A site that mixes charged side chains with aromatic and aliphatic ones poses a chemical problem: a binder must cover the nonpolar patches without leaving nearby charges stripped of water and unpaired. Here the site belongs to a YjzC family protein from Planctomycetia, possibly a single domain of it, and the binder is a nanobody. Every structure and outcome below is a model's presumably reasonable guess, and none is a measurement.

Target sequence: MSTSTQVRIHTGQPCPASGIYRFDGYLDGTIYPSPLPGEREVALSRPNIAPPIRSANKGCFWLLVRPS

Starting nanobody: QVQLQESGGGLVQAGGSLRLSCAASGRTEDLFLMGWFRQAPGKEREFVTAILWSSGRTNYADSVKGRFTISRDNAKNTAYLQMNSLKPEDTAVYYCAGEPGFSRPDGDDIDYWGQGTQVTVSS

The two are predicted to dock like this:
Amino acid sequence: MSTSTQVRIHTGQPCPASGIYRFDGYLDGTIYPSPLPGEREVALSRPNIAPPIRSANKGCFWLLVRPS
Amino acid sequence: QVQLQESGGGLVQAGGSLRLSCAASGRTEDLFLMGWFRQAPGKEREFVTAILWSSGRTNYADSVKGRFTISRDNAKNTAYLQMNSLKPEDTAVYYCAGEPGFSRPDGDDIDYWGQGTQVTVSS
């Protein structure tokens, strides 16, 4: 785990825990342009690779908000 | 629908400070991102700053980094813009903007905008 109690991963990283992940900013340090509404959360199963925001063609951080 | 109520602004001497507020009401559960854009006379509207509503992550235009700070109070659905070390080139109408959970900047959906507030920085 790269964090204490809050799981935060990035595009290209295998997810360490299954659940619903929420967009938490782009890898380049920006948060704009906004992801499409359908891209703002993603369901990942361990160890699926975290995706980019495809509408922006940019990698991003993902924050685990609802473990499964 | 989300309604944005802006406050703050005015005239200030170079080197001074102002604080802008933007209170959201209505269907605020759909808010994803809030921020400010500005438009100076004869120029295109430009991005100033934004904050992700859920996490508090922020983004600043290079021209304001280190001088402006955006913050939020989720309980009041209000964003704040602290503007320090103001320069004459910061003179503009500042627009609060909010994005709902289903809109894009380049999409067909309606973004939410405040009416704008004048900030004038005298030299």
């Amino acid at each position: 785990m790269s964090t204490s109690t809050q799981v935060r991963i990035h595009t290209g990283q295998p997810c360490p825990a299954s659940g619903i992940y929420r967009f938490d900013g782009y890898l380049d340090g920006t948060i704009y342009p906004s992801p499409l509404p359908g891209e703002r959360e993603v369901a990942l199963s361990r160890p699926n690779i975290a995706p980019p925001i495809r509408s922006a063609n940019k990698g991003c951080f993902w924050l685990l908000v609802r473990p499964s | 629908q989300v309604q944005l109520q802006e406050s703050g602004g005015g005239l200030v001497q170079a080197g001074g400070s102002l604080r802008l507020s933007c209170a959201a009401s209505g269907r605020t559960e759909d808010l994803f991102l809030m921020g400010w854009f500005r438009q100076a006379p004869g120029k295109e509207r430009e991005f100033v700053t934004a904050i992700l509503w859920s996490s508090g992550r922020t983004n600043y235009a290079d021209s304001v980094k280190g001088r402006f700070t955006i913050s939020r109070d989720n309980a009041k659905n209000t964003a704040y813009l602290q503007m320090n070390s103001l320069k004459p080139e910061d003179t503009a109408v500042y627009y609060c903007a909010g994005e709902p959970g289903f809109s894009r900047p380049d999409g067909d959906d309606i973004d939410y905008w405040g009416q704008g507030t004048q900030v004038t920085v005298s030299s």

Residues are numbered sequentially along each chain, not by an antibody scheme. Edits are always to the binder, and each variant is compared with the parent, the best design so far. The starting design has no reliably predicted position on the target.

The first variant has methionine in place of Ala50 in CDR2 and glutamine in place of Glu99 in CDR3. It seems, by prediction, to bind less strongly than the parent. It too lacks a dependable pose, so contacts cannot explain the loss.

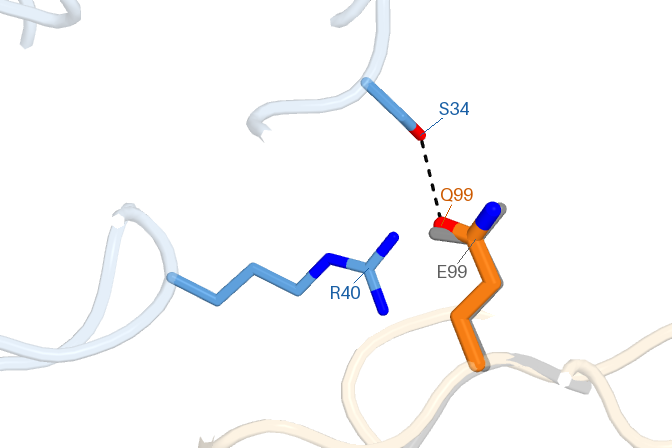
Glutamine in place of Glu99 near target Ser34 and Arg40, with the old binder laid onto the new pose (old side chain gray, new orange, target residues blue). These views use one predicted model apiece and draw its polar contacts as dashes; only those that persist from model to model count as bonds in the text.

Tyrosine in place of Phe32, in CDR1: a worse predicted binder. The placement remains uncertain, leaving the cost of the added hydroxyl unexplained.

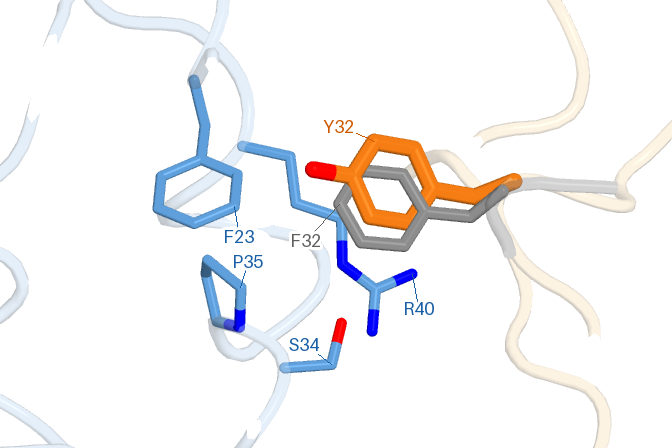
Tyrosine in place of Phe32, near target Phe23, Pro35 and Arg40.

Looking at histidine in place of Phe102, in CDR3, the computed verdict is neutral. Neither ring can be assigned a partner, and the parent stays.

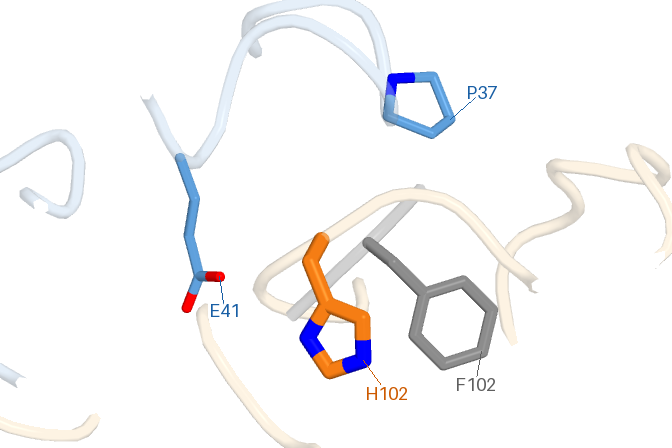
Histidine in place of Phe102 near target Pro37 and Glu41, with the old binder laid onto the new pose.

Next comes leucine in place of Gly101, also in CDR3. This variant is predicted to bind far more strongly, and it becomes the parent. A well-defined complex appears, with the leucine lying against target Arg22 and Glu41. Charged side chains have hydrocarbon stems, which leucine can probably cover where glycine offers nothing.

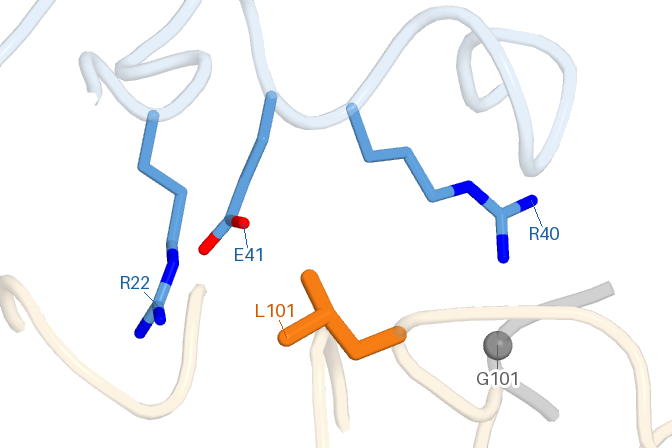
Leucine in place of Gly101, with target Arg22, Arg40 and Glu41.

Binder Leu52, in CDR2, nestles against target Phe23, Asp24 and Ile31, while the backbone of binder Pro100 hydrogen-bonds to target Arg40. Phenylalanine in place of Leu52, with glutamate in place of Pro100: a far worse predicted binder. The pose becomes uncertain. The ring may be too bulky, or the acid may repel target Glu41.

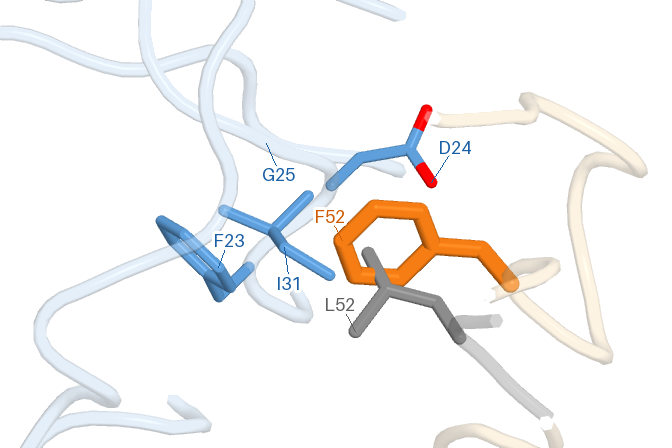
Phenylalanine in place of Leu52, near target Phe23, Asp24 and Ile31.

Binder Leu33, in CDR1, grazes target Ile31 and Ser34. Binder Arg57, in CDR2, forms a salt bridge with target Asp24, though it lies near the like-charged target Arg8. Looking at proline in place of Leu33 and serine in place of Arg57, the predicted verdict is strongly unfavorable. No reliable pose survives. Serine cannot make the salt bridge and proline may distort the backbone, so either could be responsible.

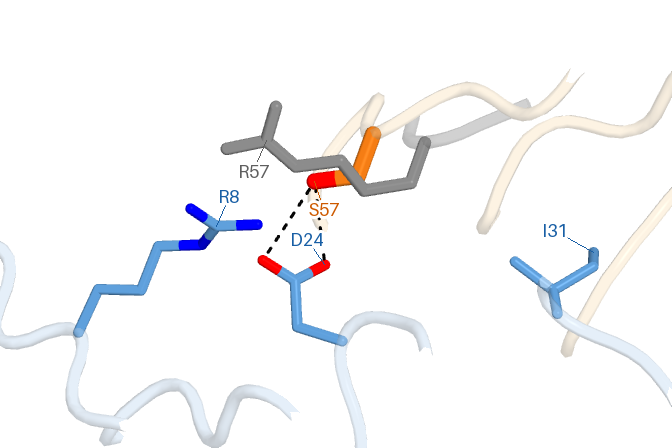
Serine in place of Arg57, near target Arg8, Asp24 and Ile31.

The next variant has leucine in place of Glu99, which hydrogen-bonds to target Ser34 and pairs with target Arg40. It seems to bind less strongly than the parent in the model. Leucine still rests against Arg40 but makes neither polar bond. Together with the earlier glutamine variant, this suggests that the negative charge matters.

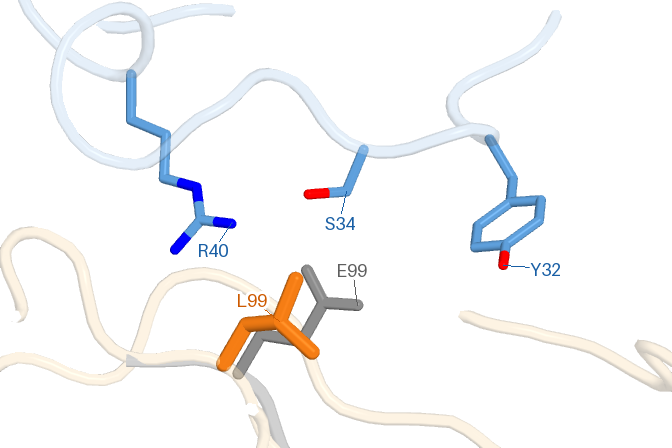
Leucine in place of Glu99, with target Tyr32, Ser34 and Arg40.

Phenylalanine in place of Thr58, a CDR2 residue that only skims target Gly29 and Ile31: no predicted change in binding. The ring touches the same residues just as lightly, so this position probably lies at the rim. Binder Phe102 gains contact with target Glu41, but the edit is not kept.

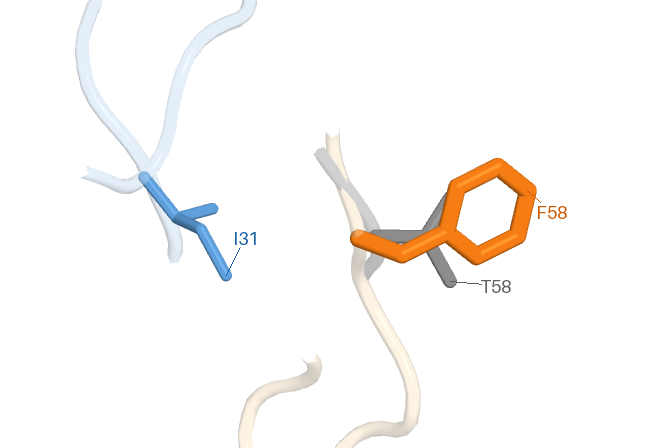
Phenylalanine in place of Thr58, beside target Ile31.

In CDR3, Pro100 holds target Arg40 through its backbone, and Ser103 brushes target Pro37. Looking at arginine in place of Pro100 and proline in place of Ser103, the computed verdict is favorable, and both edits pass to the new parent. The backbone bond persists, and Pro103 sits more fully against Pro37. Contact between the two rings, or a stiffer loop, may help, although the arginine's share is unknown.

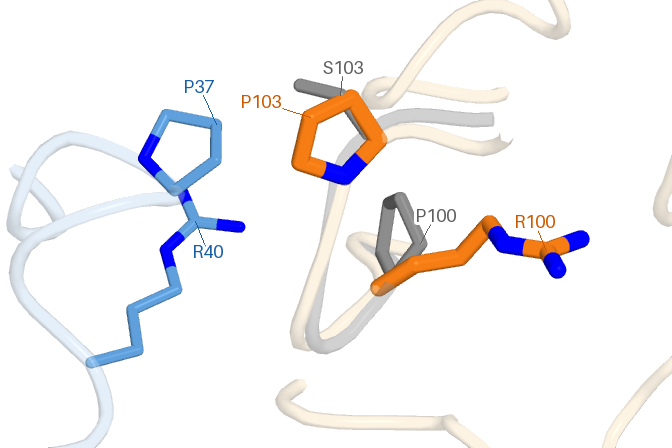
Arginine in place of Pro100 and proline in place of Ser103, with target Pro37 and Arg40.

Isoleucine in place of Leu33 alters a residue in light contact with target Ile31 and Ser34. The variant is expected to bind far less strongly than the parent. Isoleucine actually presses closer to Ile31 while leaving Ser34, so the contacts do not explain so large a loss. Branching next to the backbone may fit poorly here.

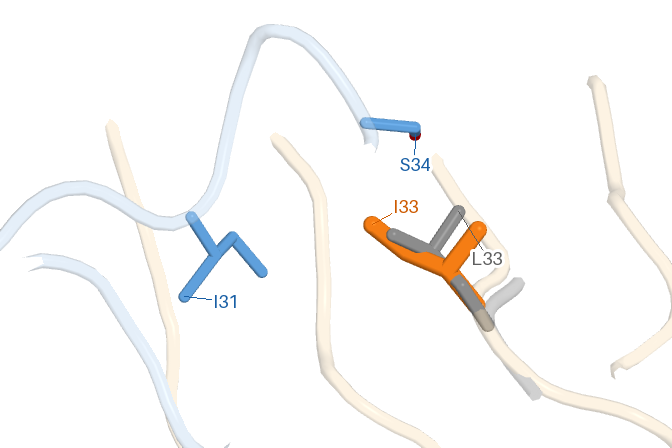
Isoleucine in place of Leu33, with target Ile31 and Ser34.

Binder Arg57 pairs with target Asp24, and binder Leu101 covers target Arg22 and Glu41. Tryptophan in place of Arg57, with glutamate in place of Leu101: a far worse predicted binder. The model no longer settles on a pose. Giving up the salt bridge and setting an acid beside Glu41 are both plausible causes.

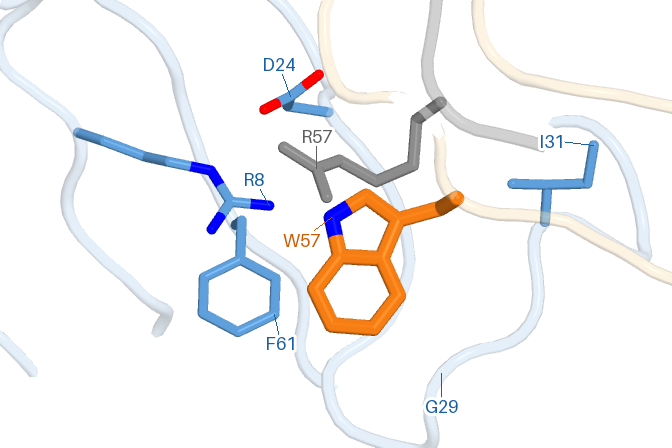
Tryptophan in place of Arg57, near target Arg8, Asp24 and Ile31.

Leucine in place of Arg100 and glycine in place of Leu101 alter the residues that meet target Arg40, and Arg22 and Glu41, respectively. The predicted verdict is strongly unfavorable. Leu100 keeps the backbone bond, but Gly101 leaves Arg22 and Glu41 and only grazes target Pro37 and Arg40. Losing the leucine that helped on its own likely accounts for part of the drop.

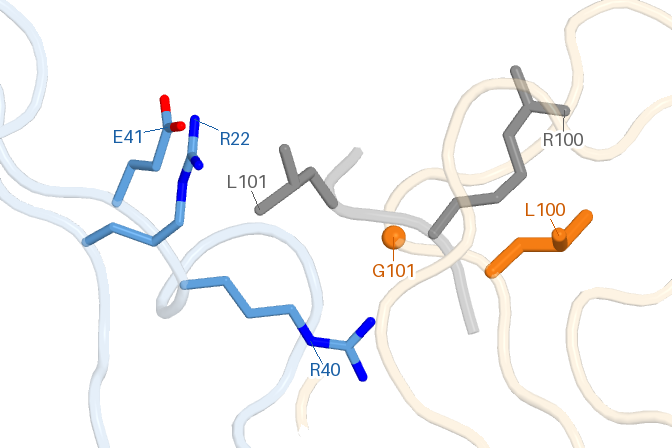
Leucine in place of Arg100 and glycine in place of Leu101, with target Arg22, Arg40 and Glu41.

Another variant has histidine in place of Arg57, the partner of target Asp24, and asparagine in place of Phe102, which leans on target Glu41. It seems, by computation, to bind far less strongly than the parent. His57 meets target Ile31 instead of Asp24, Asn102 finds no lasting partner, and binder Asn59 loses its hydrogen bond to the backbone of target Tyr32. Every variant lacking Arg57 fares badly, which points to the salt bridge, though each carries a second edit.

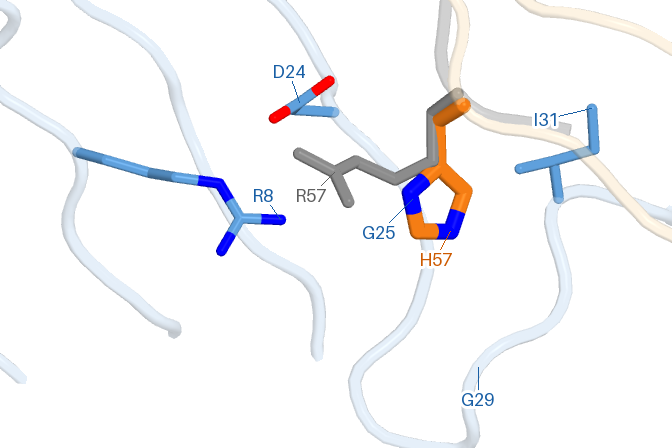
Histidine in place of Arg57, with target Arg8, Asp24 and Ile31.

Binder Leu101 lies on target Arg22 and Glu41, and binder Pro103 on target Pro37. Glycine in place of Leu101, with tyrosine in place of Pro103: a worse predicted binder. Glycine again loses both partners, and tyrosine, despite its size, hardly reaches Pro37. Both losses of close packing may contribute.

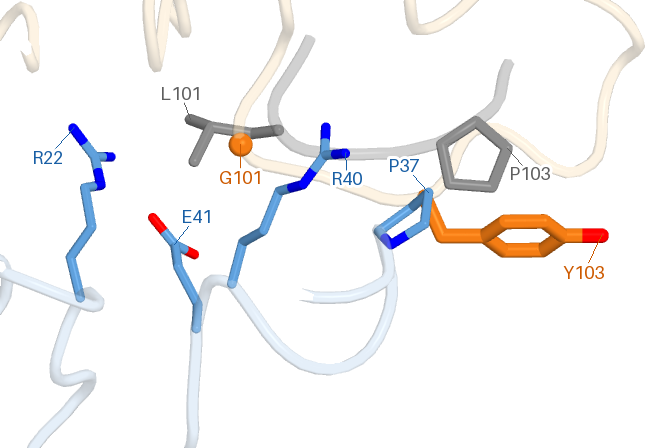
Glycine in place of Leu101 and tyrosine in place of Pro103, with target Arg22, Pro37 and Glu41.

In CDR3, Phe102 rests on target Glu41 and Ile110 on target Pro37. Looking at histidine in place of Phe102 and methionine in place of Ile110, the modelled verdict is favorable, and both are carried forward. Histidine keeps the contact with Glu41 and adds a hydrogen bond, while methionine stays against Pro37. The new bond is a plausible reason, but histidine alone was neutral in the starting design, so the gain belongs to the pair.

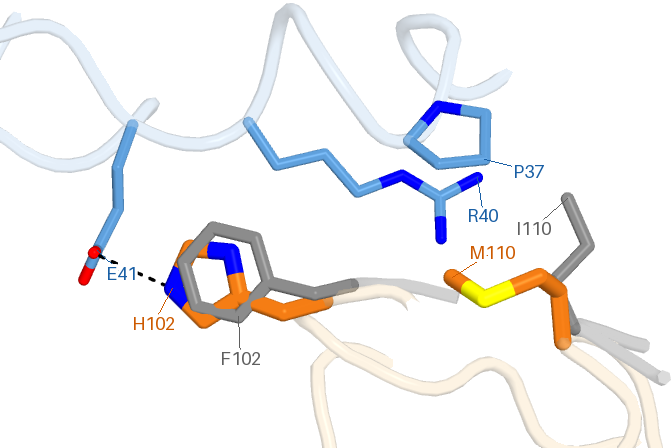
Histidine in place of Phe102 and methionine in place of Ile110, with target Pro37, Arg40 and Glu41.

Leucine in place of Phe32 replaces a ring that spans target Phe23, Pro35 and Arg40. This variant is predicted to bind far less strongly than the parent. Leucine reaches only Arg40, and binder Leu33 loses its contact with target Ile31. Since tyrosine also did worse earlier, the spot seems to suit a broad ring without a hydroxyl.

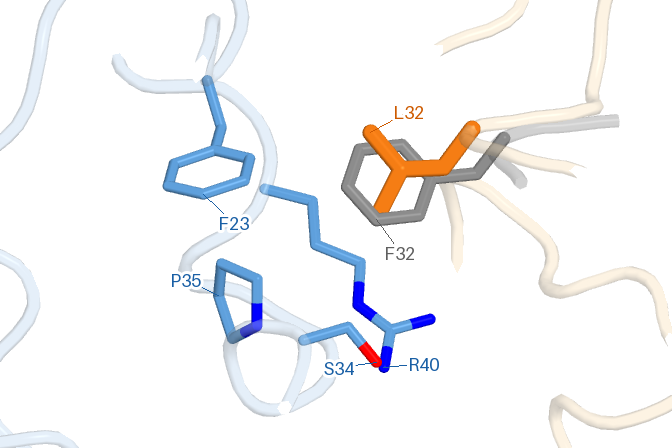
Leucine in place of Phe32, with target Phe23, Pro35 and Arg40.

Glycine in place of Leu52, the residue set against target Phe23, Asp24 and Ile31: a far worse predicted binder. The placement turns unreliable, probably because this largely nonpolar patch is left uncovered. The earlier phenylalanine variant, though it had another edit, hints that more bulk is no remedy.

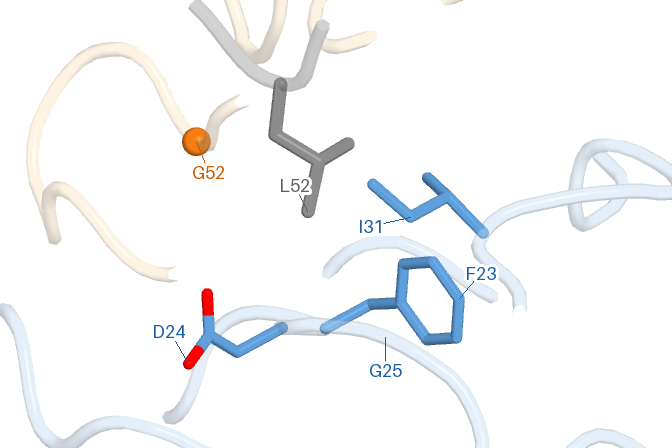
Glycine in place of Leu52, near target Phe23, Asp24 and Ile31.

Looking at arginine in place of Ser55, a CDR2 residue that hydrogen-bonds to target Asp24, the computed verdict is strongly unfavorable. The arginine forms no salt bridge with Asp24 and instead lies against target Leu63, close to target Arg8. The lost bond and charge repulsion likely combine.

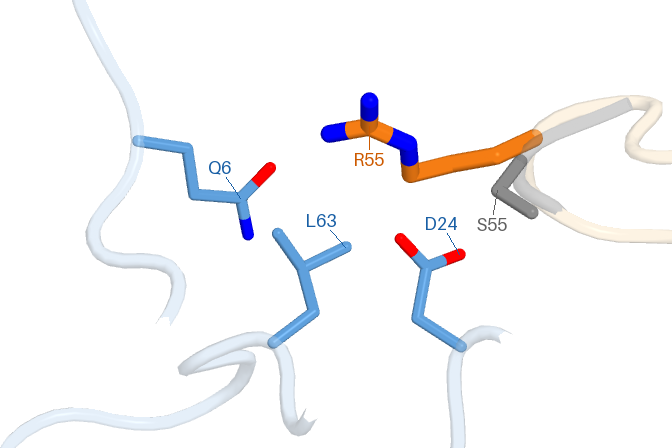
Arginine in place of Ser55, with target Gln6, Asp24 and Leu63.

The best design overall carries Arg100, Leu101, His102, Pro103 and Met110, all in CDR3. It has a confidently modelled interface and is predicted to bind far better than the start.

Final nanobody: QVQLQESGGGLVQAGGSLRLSCAASGRTEDLFLMGWFRQAPGKEREFVTAILWSSGRTNYADSVKGRFTISRDNAKNTAYLQMNSLKPEDTAVYYCAGERLHPRPDGDDMDYWGQGTQVTVSS

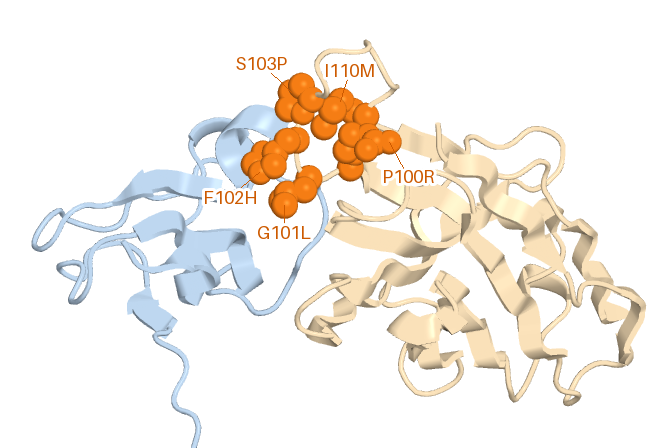
The final complex, with the target pale blue, the binder pale orange and side chains that differ from the start as orange spheres.

For this target, the predictions favor close nonpolar packing bordered by matched polar groups. The binder's CDR3 does best with leucine at 101 over target Arg22 and Glu41, and an acid at 99 for target Arg40 and Ser34. On evidence from paired edits, it also favors a hydrogen-bonding ring at 102 for target Glu41, and proline at 103 and methionine at 110 around target Pro37. Binder Phe32, Leu33 and Leu52 cover the patch formed by target Phe23, Ile31 and Pro35, while binder Ser55 and Arg57 satisfy target Asp24. Binder Asn59 bonds to the backbone of target Ile31 and Tyr32, and framework Phe37 and Phe47 meet that tyrosine, though these three binder positions are untested. The predictions argue against glycine at 52 or 101, reshaping the side chains at 32 or 33, removing the charges at 57 or 99, and adding positive charge at 55, near target Arg8.